# Shaping a nanobody against a YhbY family RNA-binding protein

The target is a YhbY family RNA-binding protein from a Clostridiales bacterium.

Target sequence: MELKGKQRAYLRSLANNLDTILYVGKDGITDNIIREANDLLDKRELIKCAVQQNAPLSAKEAIIELCDRTSASPVQTIGRRFTIYRQNEEEPVITLP

Starting nanobody, numbered sequentially along the chain: QVQLQESGGGLVQAGGSLRLSCAASGTSLSLFNMGWYRQAPGKERELVAGIGIGGSTFYADSVKSRFTISRDNAKNTVYLQMNSLKPEDTAVYYCAALRLNGIPKTYWGQGTQVTVSS

The predicted pose of the binder on its target:
């Protein structure tokens, strides 16, 4: 799902106070990370992630790969943190503009 | 548990102003991203204005510069100041509280009618 500019701006405003709940470590984006991301996206729709110091890729690289593998939309990258979004069409939590 | 109660709606002439209030009970609004949505007959509910936990704001293009969202955490209340009202602003306005940390949840108020006459 491609986000409109106003939708991305709204999601960024929500992301400011999100806790980081997914960490990409030295093994990068593994099948286990993808599975965890899918579960989190289903429950929460908007998740903040981080690449750890020992990760083999940057946050900019990680957001692209993880979004591709989970069909999520990129929202924001700041430092080692990145935020992604995927709507749960059956039980939405966030109502986009 | 968590309850949101809107007030301040009513009938107003075009060009006029109204201030909507949303009072919460059962929780502290400081933990929520707050929003005002509206729904006109036959249309989908749309986000009008939002204010995040940290105070960042969002406005729909159709209301930008005319509406101001604010929160008063001490009174556990969020406000929507609506100026320069137009007939197109006529709708039921809903307050929403969105928690994204912990177990995600959205709470909705009952709605308050705003009618803008030409």
């Amino acid at each position: 799902m491609e986000l409109k500019g106003k939708q991305r701006a709204y999601l960024r405003s929500l992301a400011n106070n999100l806790d980081t709940i997914l960490y990409v470590g030295k093994d990068g984006i593994t099948d286990n990370i993808i599975r965890e991301a899918n579960d989190l996206l289903d429950k929460r729709e908007l998740i903040k992630c981080a690449v750890q110091q020992n990760a083999p890729l940057s946050a900019k690289e990680a957001i692209i790969e993880l979004c591709d593998r989970t069909s999520a939309s990129p929202v924001q990258t700041i430092g080692r943190r990145f935020t992604i979004y995927r709507q749960n069409e059956e039980e939405p939590v966030i109502t986009l503009p | 548990q968590v309850q949101l109660q809107e007030s301040g709606g009513g009938l107003v002439q075009a060009g006029g102003s109204l201030r909507l209030s949303c009072a919460a009970s059962g929780t502290s609004l400081s933990l929520f991203n707050m929003g005002w949505y509206r729904q006109a007959p036959g249309k989908e509910r749309e986000l009008v204005a939002g204010i995040g936990i940290g105070g960042s704001t969002f406005y729909a293009d159709s209301v930008k510069s005319r509406f101001t969202i604010s929160r008063d955490n001490a009174k556990n209340t969020v406000y929507l100041q609506m100026n320069s009202l137009k007939p197109e602003d006529t709708a039921v306005y809903y307050c929403a509280a969105l928690r994204l940390n912990g177990i995600p949840k959205t709470y909705w108020g009952q709605g308050t009618q705003v009618t803008v006459s030409s």

All structures and outcomes here are computed predictions, and none has been checked in the lab.

## CDR2, CDR3 and the target's S13 to D19 stretch

The first mutant combines G52P in CDR2 with N101P and T106Q in CDR3, and the modelled interface deteriorates sharply. In the starting nanobody, N101 hydrogen-bonds to the backbone of target N17 and D19, and T106 to that of target V93. Proline cannot donate such bonds, but the mutant has no reliable docked position, so the cause is uncertain. The starting sequence remains the working design.

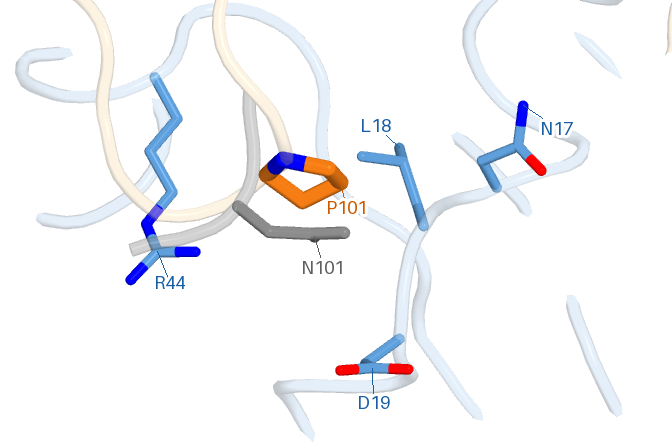
N101P beside target N17, L18, D19 and R44, with the old side chain gray, the new one orange and target residues blue. These views use one predicted model apiece and draw its polar contacts as dashes; the text follows the consensus of the predictions, so the two can differ.

With G52P alone, the modelled interface improves. Glycine had no lasting contact, whereas proline rests against target S13 and may also stiffen CDR2. That apparently outweighs a lost hydrogen bond between binder Y37 and the backbone of target T95. G52P joins the working design, and the earlier setback points toward N101P, T106Q or the combination.

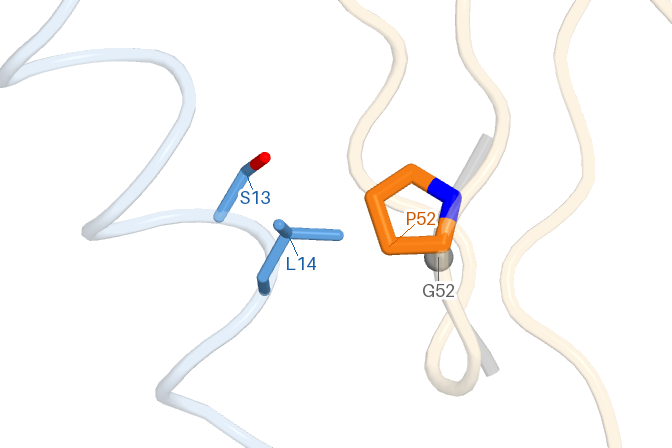
G52P next to target S13 and L14.

Pairing P52L with N101T leaves the modelled interface about the same. Leucine reaches target L14 as well as S13, while threonine gives up the asparagine's hydrogen bonds and only grazes target R44. A gain may offset a loss, or those bonds may matter little. Neither change is kept.

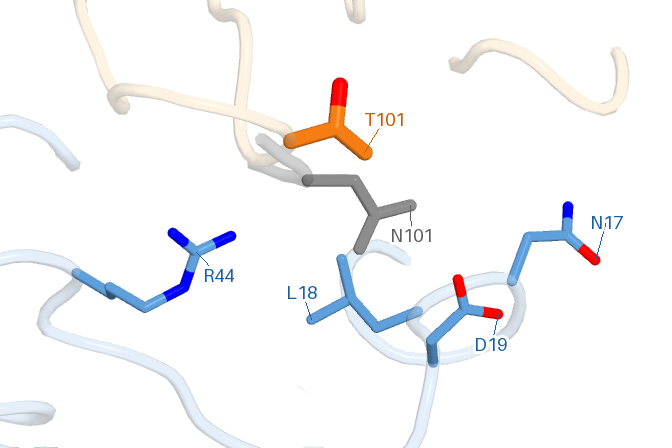
N101T with target N17, L18, D19 and R44.

## CDR3 around target K43 and R44

S56K, L100F and G102Y together make the modelled interface deteriorate badly. Phenylalanine at 100 trades target L14 for L46, and positions 100 and 102 lose their backbone hydrogen bonds to target R44. Binder N101 also loses its bonds, and L98 leaves target L14. Position 56 still only brushes target S13, so the likelier explanation is that the aromatic rings displace CDR3. The mutant is dropped.

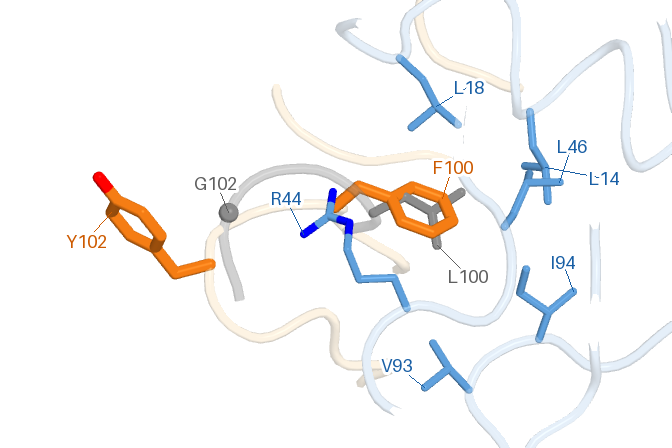
L100F and G102Y among target L14, L18, R44, L46, V93 and I94.

The modelled interface deteriorates with P104E on its own. Proline lay against target R44 and V93, but glutamate finds no stable partner, despite the arginine's positive charge. The backbone bonds from binder L100 and G102 to that arginine also disappear. A nearby opposite charge does not guarantee a salt bridge, and the working design retains proline.

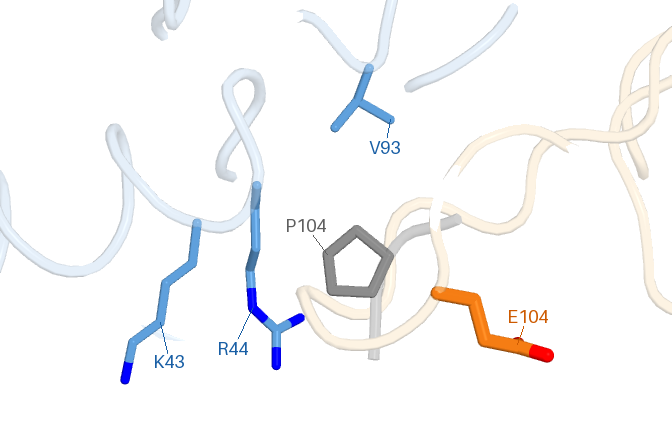
P104E near target K43, R44 and V93.

When P52E and F58I accompany P104E, the modelled interface deteriorates severely. The changes remove side chains that touched target S13 (from position 52), K6, Y10 and P97 (from 58), and R44 and V93 (from 104). No credible binding arrangement emerges, and the set is discarded. P104E is already unfavorable alone, but the other two changes cannot be judged separately.

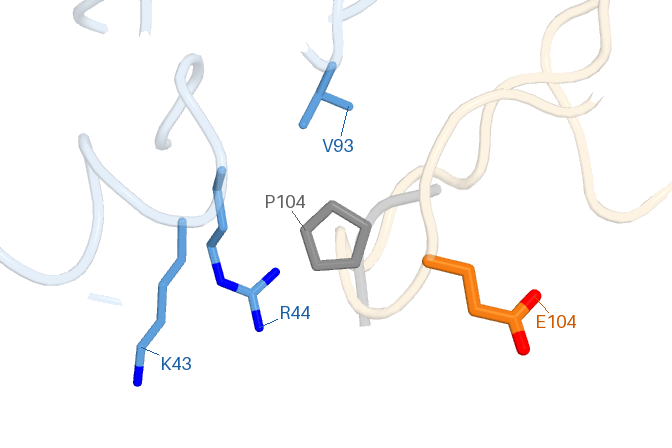
P104E laid onto the earlier design's pose, with target K43, R44 and V93.

A mutant carrying S56I and P104A improves the modelled interface. Alanine preserves the packing on target R44 and V93 and adds a backbone-to-backbone hydrogen bond with target K43. Unlike proline, it has a backbone NH to donate, which may explain the gain, although the change is not tested alone. Isoleucine 56, like the serine, scarcely meets target S13. Both changes are kept, even though binder L100 loses contact with target L18 and its bond to R44.

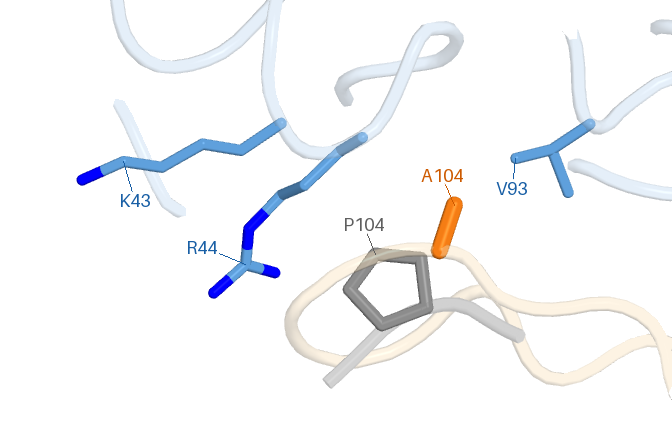
P104A alongside target K43, R44 and V93.

Next come N101A, G102P and T106M, and the modelled interface improves again. Alanine surrenders the bonds to target N17 and D19, proline forms a backbone hydrogen bond to target R44, and methionine replaces a bond to the backbone of target V93 with nonpolar packing on that residue.

Elsewhere, binder I53 gains a backbone bond to target N17, I103 settles against target K43, and L100 swaps target L14 for L18. CDR3 seems to fit better overall, perhaps because proline restricts its shape. All three changes enter the working design, with their individual contributions unresolved.

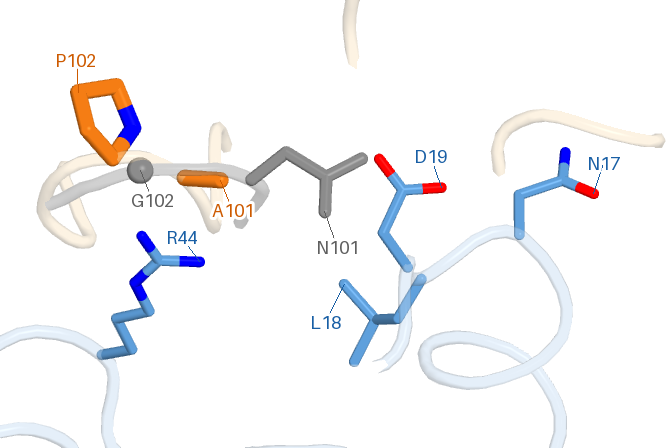
N101A and G102P with target N17, L18, D19 and R44.

## The CDR loops around target L14, N16 and R44

With P52E, L98E and M106L, the modelled interface deteriorates steeply. In the working design, P52 touches target S13 and L14, L98 touches target L14 and I94, and M106 covers target V93. The mutant cannot be placed reliably and is rejected. Burying glutamates against this mostly nonpolar surface would strip water from their charges with little compensation, a plausible cause.

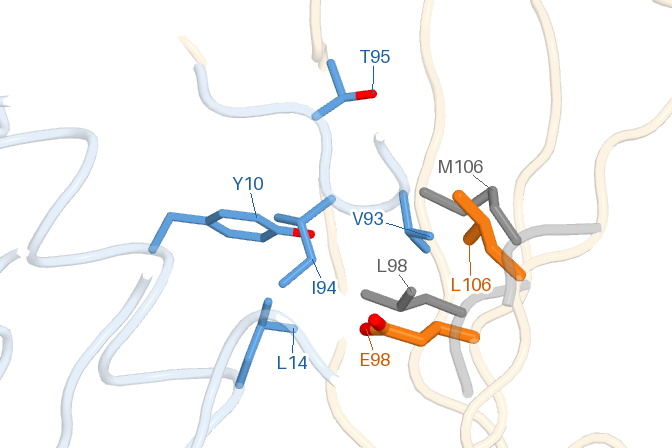
L98E and M106L laid onto the earlier design's pose, with target Y10, L14, V93, I94 and T95.

G54D, I103V and K105R leave the modelled interface essentially level. Aspartate adds a hydrogen bond to target N16, but binder I53 loses its bond to target N17 and P52 slips off target L14. Valine packs against target K43 as isoleucine did, and position 105 still only skims target V93. The gains and losses may cancel, and the working design stands.

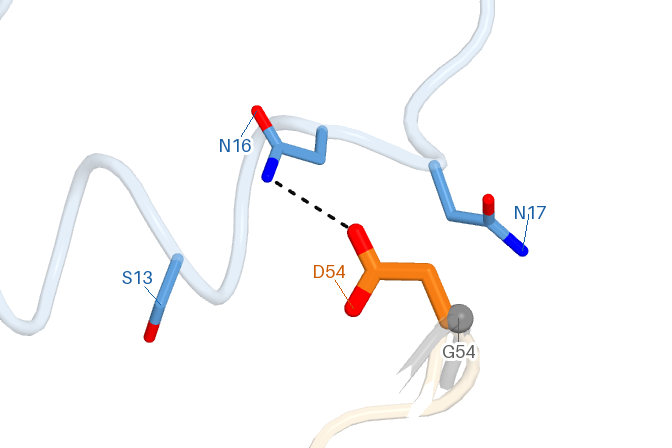
G54D beside target S13, N16 and N17.

The single change P102I makes the modelled interface deteriorate markedly. The contacts do not explain why: the backbone bond to target R44 survives, binder A101 gains its own bond to that arginine, and L100 regains target L14. Proline stays, and its value may lie in its compact shape or its constraint on the loop.

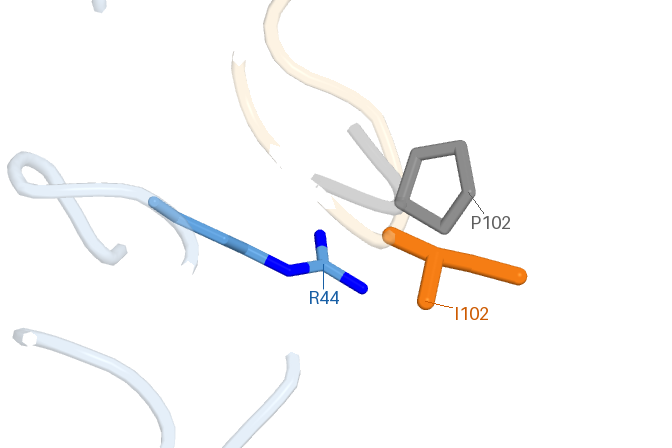
P102I next to target R44.

Combining N33A in CDR1 with A101P and I103S brings a large deterioration in the modelled interface. Binder N33 had leaned on target L14 and I103 on target K43, while A101 hardly reached target R44. Smaller side chains could sacrifice that packing, and consecutive prolines could distort CDR3, but there is no dependable complex to inspect. None of the changes is retained.

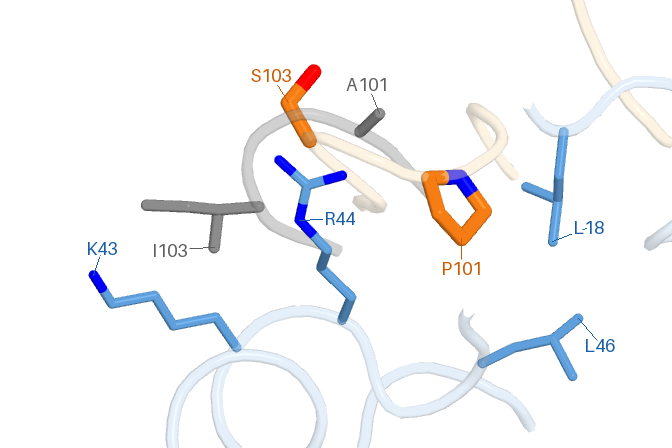
A101P and I103S near target L18, K43, R44 and L46.

Under N33W, P102M and I103L, the modelled interface also deteriorates heavily, and docking is again uncertain. Tryptophan may be too bulky where asparagine met target L14, and leucine reshapes the side chain that lay on target K43. Losing the proline beside target R44 could be enough by itself, given the P102I result. The working design is unchanged.

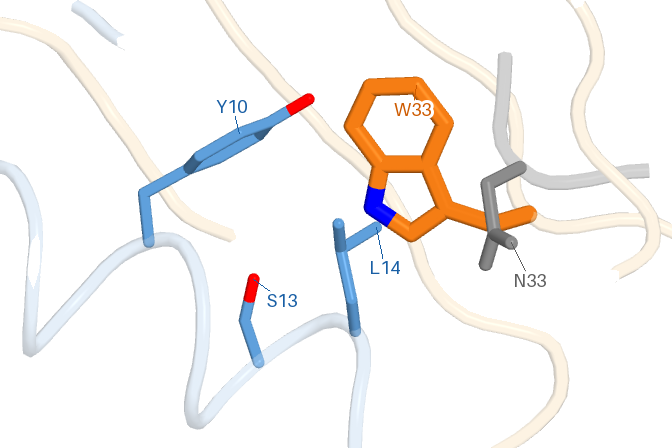
N33W with target Y10, S13 and L14.

## The nonpolar patch at target L14, V93 and I94, and its edges

The modelled interface holds roughly steady with F58Y and L98F. Tyrosine keeps an aromatic ring on target Y10 and P97, though it lets go of K6. Phenylalanine stays on target L14 and exchanges I94 for V93. Nearby, binder L100 shifts from target L18 to L46, and L47 leaves target P97. The pair appears tolerated but is not adopted.

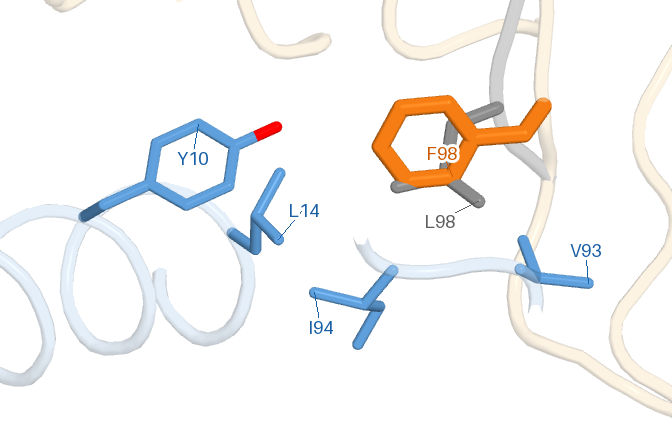
L98F among target Y10, L14, V93 and I94.

After G54I, Y59S and L98V, the modelled interface deteriorates substantially. Isoleucine adds packing on target N16 and N17, while serine loses only a glancing contact with target K6. Valine, shorter than leucine, no longer reaches target L14 or I94 and merely grazes V93. That gap is a reasonable suspect, although binder L47, P52 and I53 lose contacts too. The mutant is set aside.

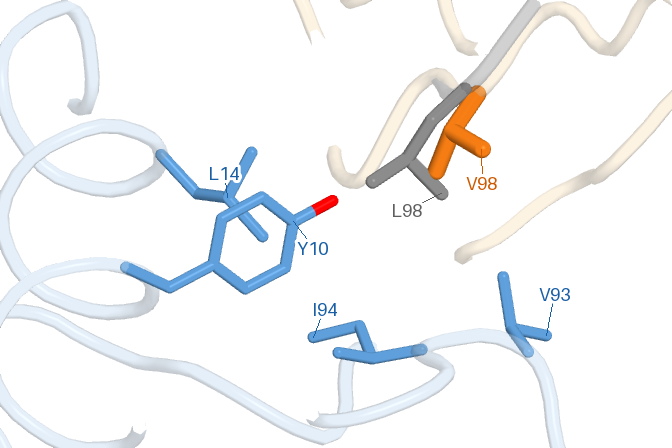
L98V facing target Y10, L14, V93 and I94.

L98I with M106F likewise causes the modelled interface to deteriorate sharply. Phenylalanine still covers target V93, but isoleucine loses target L14 and I94, making only faint contact with Y10 and V93. Like valine, isoleucine branches right next to the backbone, which suggests that position 98 needs reach and shape as well as hydrophobicity. Neither change is carried forward.

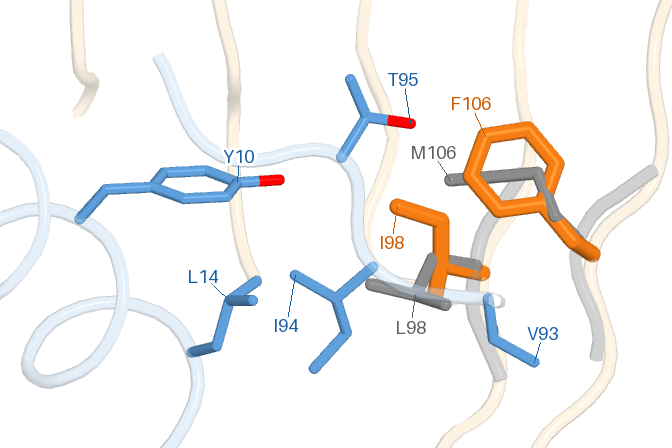
L98I and M106F with target Y10, L14, V93, I94 and T95.

Together, G54D, R99Q and I103V improve the modelled interface. Aspartate again bonds to target N16, with the same losses at binder P52 and I53. Valine sits loosely by target K43 and R44, and binder L100 recovers target L14. All three changes are kept.

G54D and I103V were neutral when combined with K105R, so the difference lies in adding R99Q or leaving K105 alone. Position 99 has no persistent target contact before or after, so any benefit is presumably indirect, through loop shape or reduced positive charge.

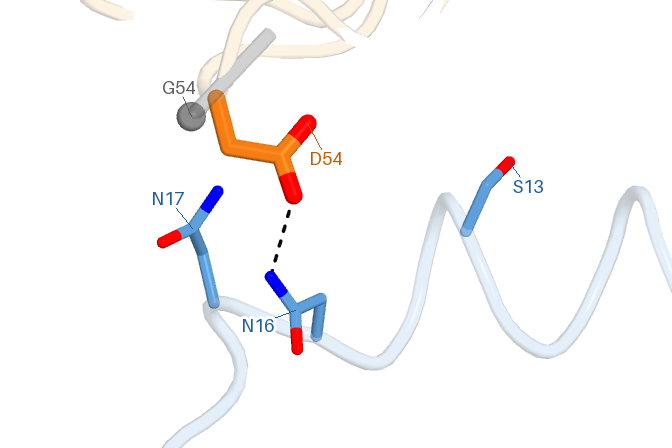
G54D near target S13, N16 and N17.

With F58Q, L100I and A104N, the modelled interface deteriorates greatly. The changes remove the ring lying on target Y10 and P97, reshape the side chain nestled among target L14, L18 and I94, and put a larger polar group beside target R44 and V93. Any of these could hurt, and no trustworthy complex is available to distinguish them. The mutant is rejected.

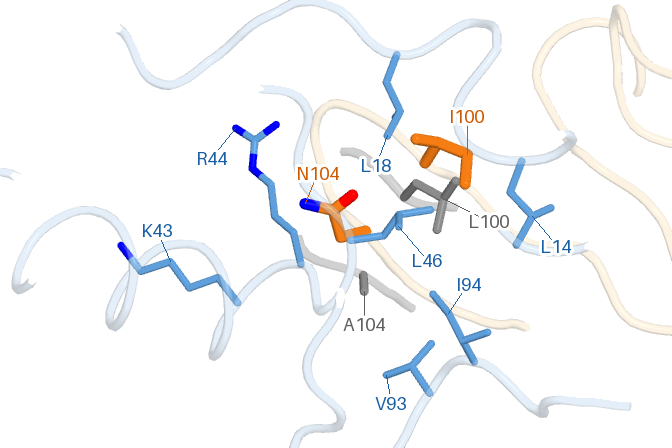
L100I and A104N laid onto the earlier design's pose, with target L14, L18, K43, R44, V93 and I94.

## The whole interface

The best design carries G52P, G54D, S56I, R99Q, N101A, G102P, I103V, P104A and T106M. Its modelled interface is confidently predicted and greatly improved over the start.

Final sequence: QVQLQESGGGLVQAGGSLRLSCAASGTSLSLFNMGWYRQAPGKERELVAGIPIDGITFYADSVKSRFTISRDNAKNTVYLQMNSLKPEDTAVYYCAALQLAPVAKMYWGQGTQVTVSS

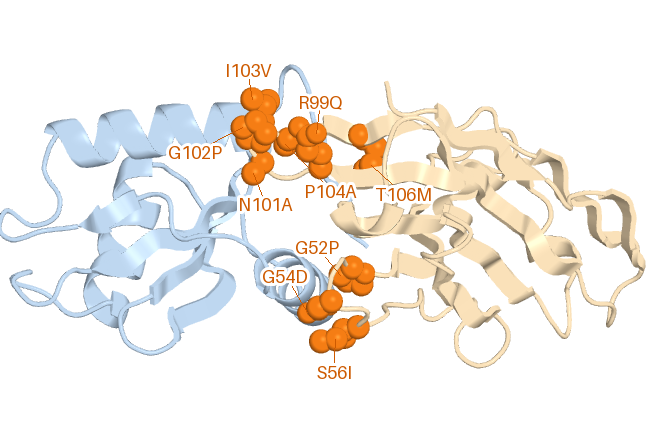
The final complex, with the target pale blue, the binder pale orange and side chains that differ from the start as orange spheres.

The predictions favor a binder that covers the target's nonpolar surface with well-fitting side chains. Binder L98 and L100 share target L14 and I94, with L100 also reaching L18, and M106 lies on target V93. Binder L47 and F58 cover target Y10 and P97, while N33 and Y37 meet target L14 and T95, respectively. Leucine appears to suit 98 and 100, with phenylalanine tolerated at 98, and an aromatic ring suits 58.

Near target K43 and R44, the models favor compact residues that bond through their backbones, namely proline at 102 and alanine at 104. In CDR2 they favor proline at 52 against target S13, the only change predicted to help on its own. Binder I53 rests on target N17, D54 hydrogen-bonds to target N16, and framework D61 forms a salt bridge with target K6. The original side-chain hydrogen bonds at 101 and 106 appear dispensable.

The clearest changes to avoid are isoleucine at 102 and glutamate at 104, each unfavorable alone. With less certainty, because they appear only in combinations, the predictions also disfavor glutamate at 52 or 98, valine or isoleucine at 98, proline at 101, other bulky residues at 102, and the replacements tried for N33 and L100.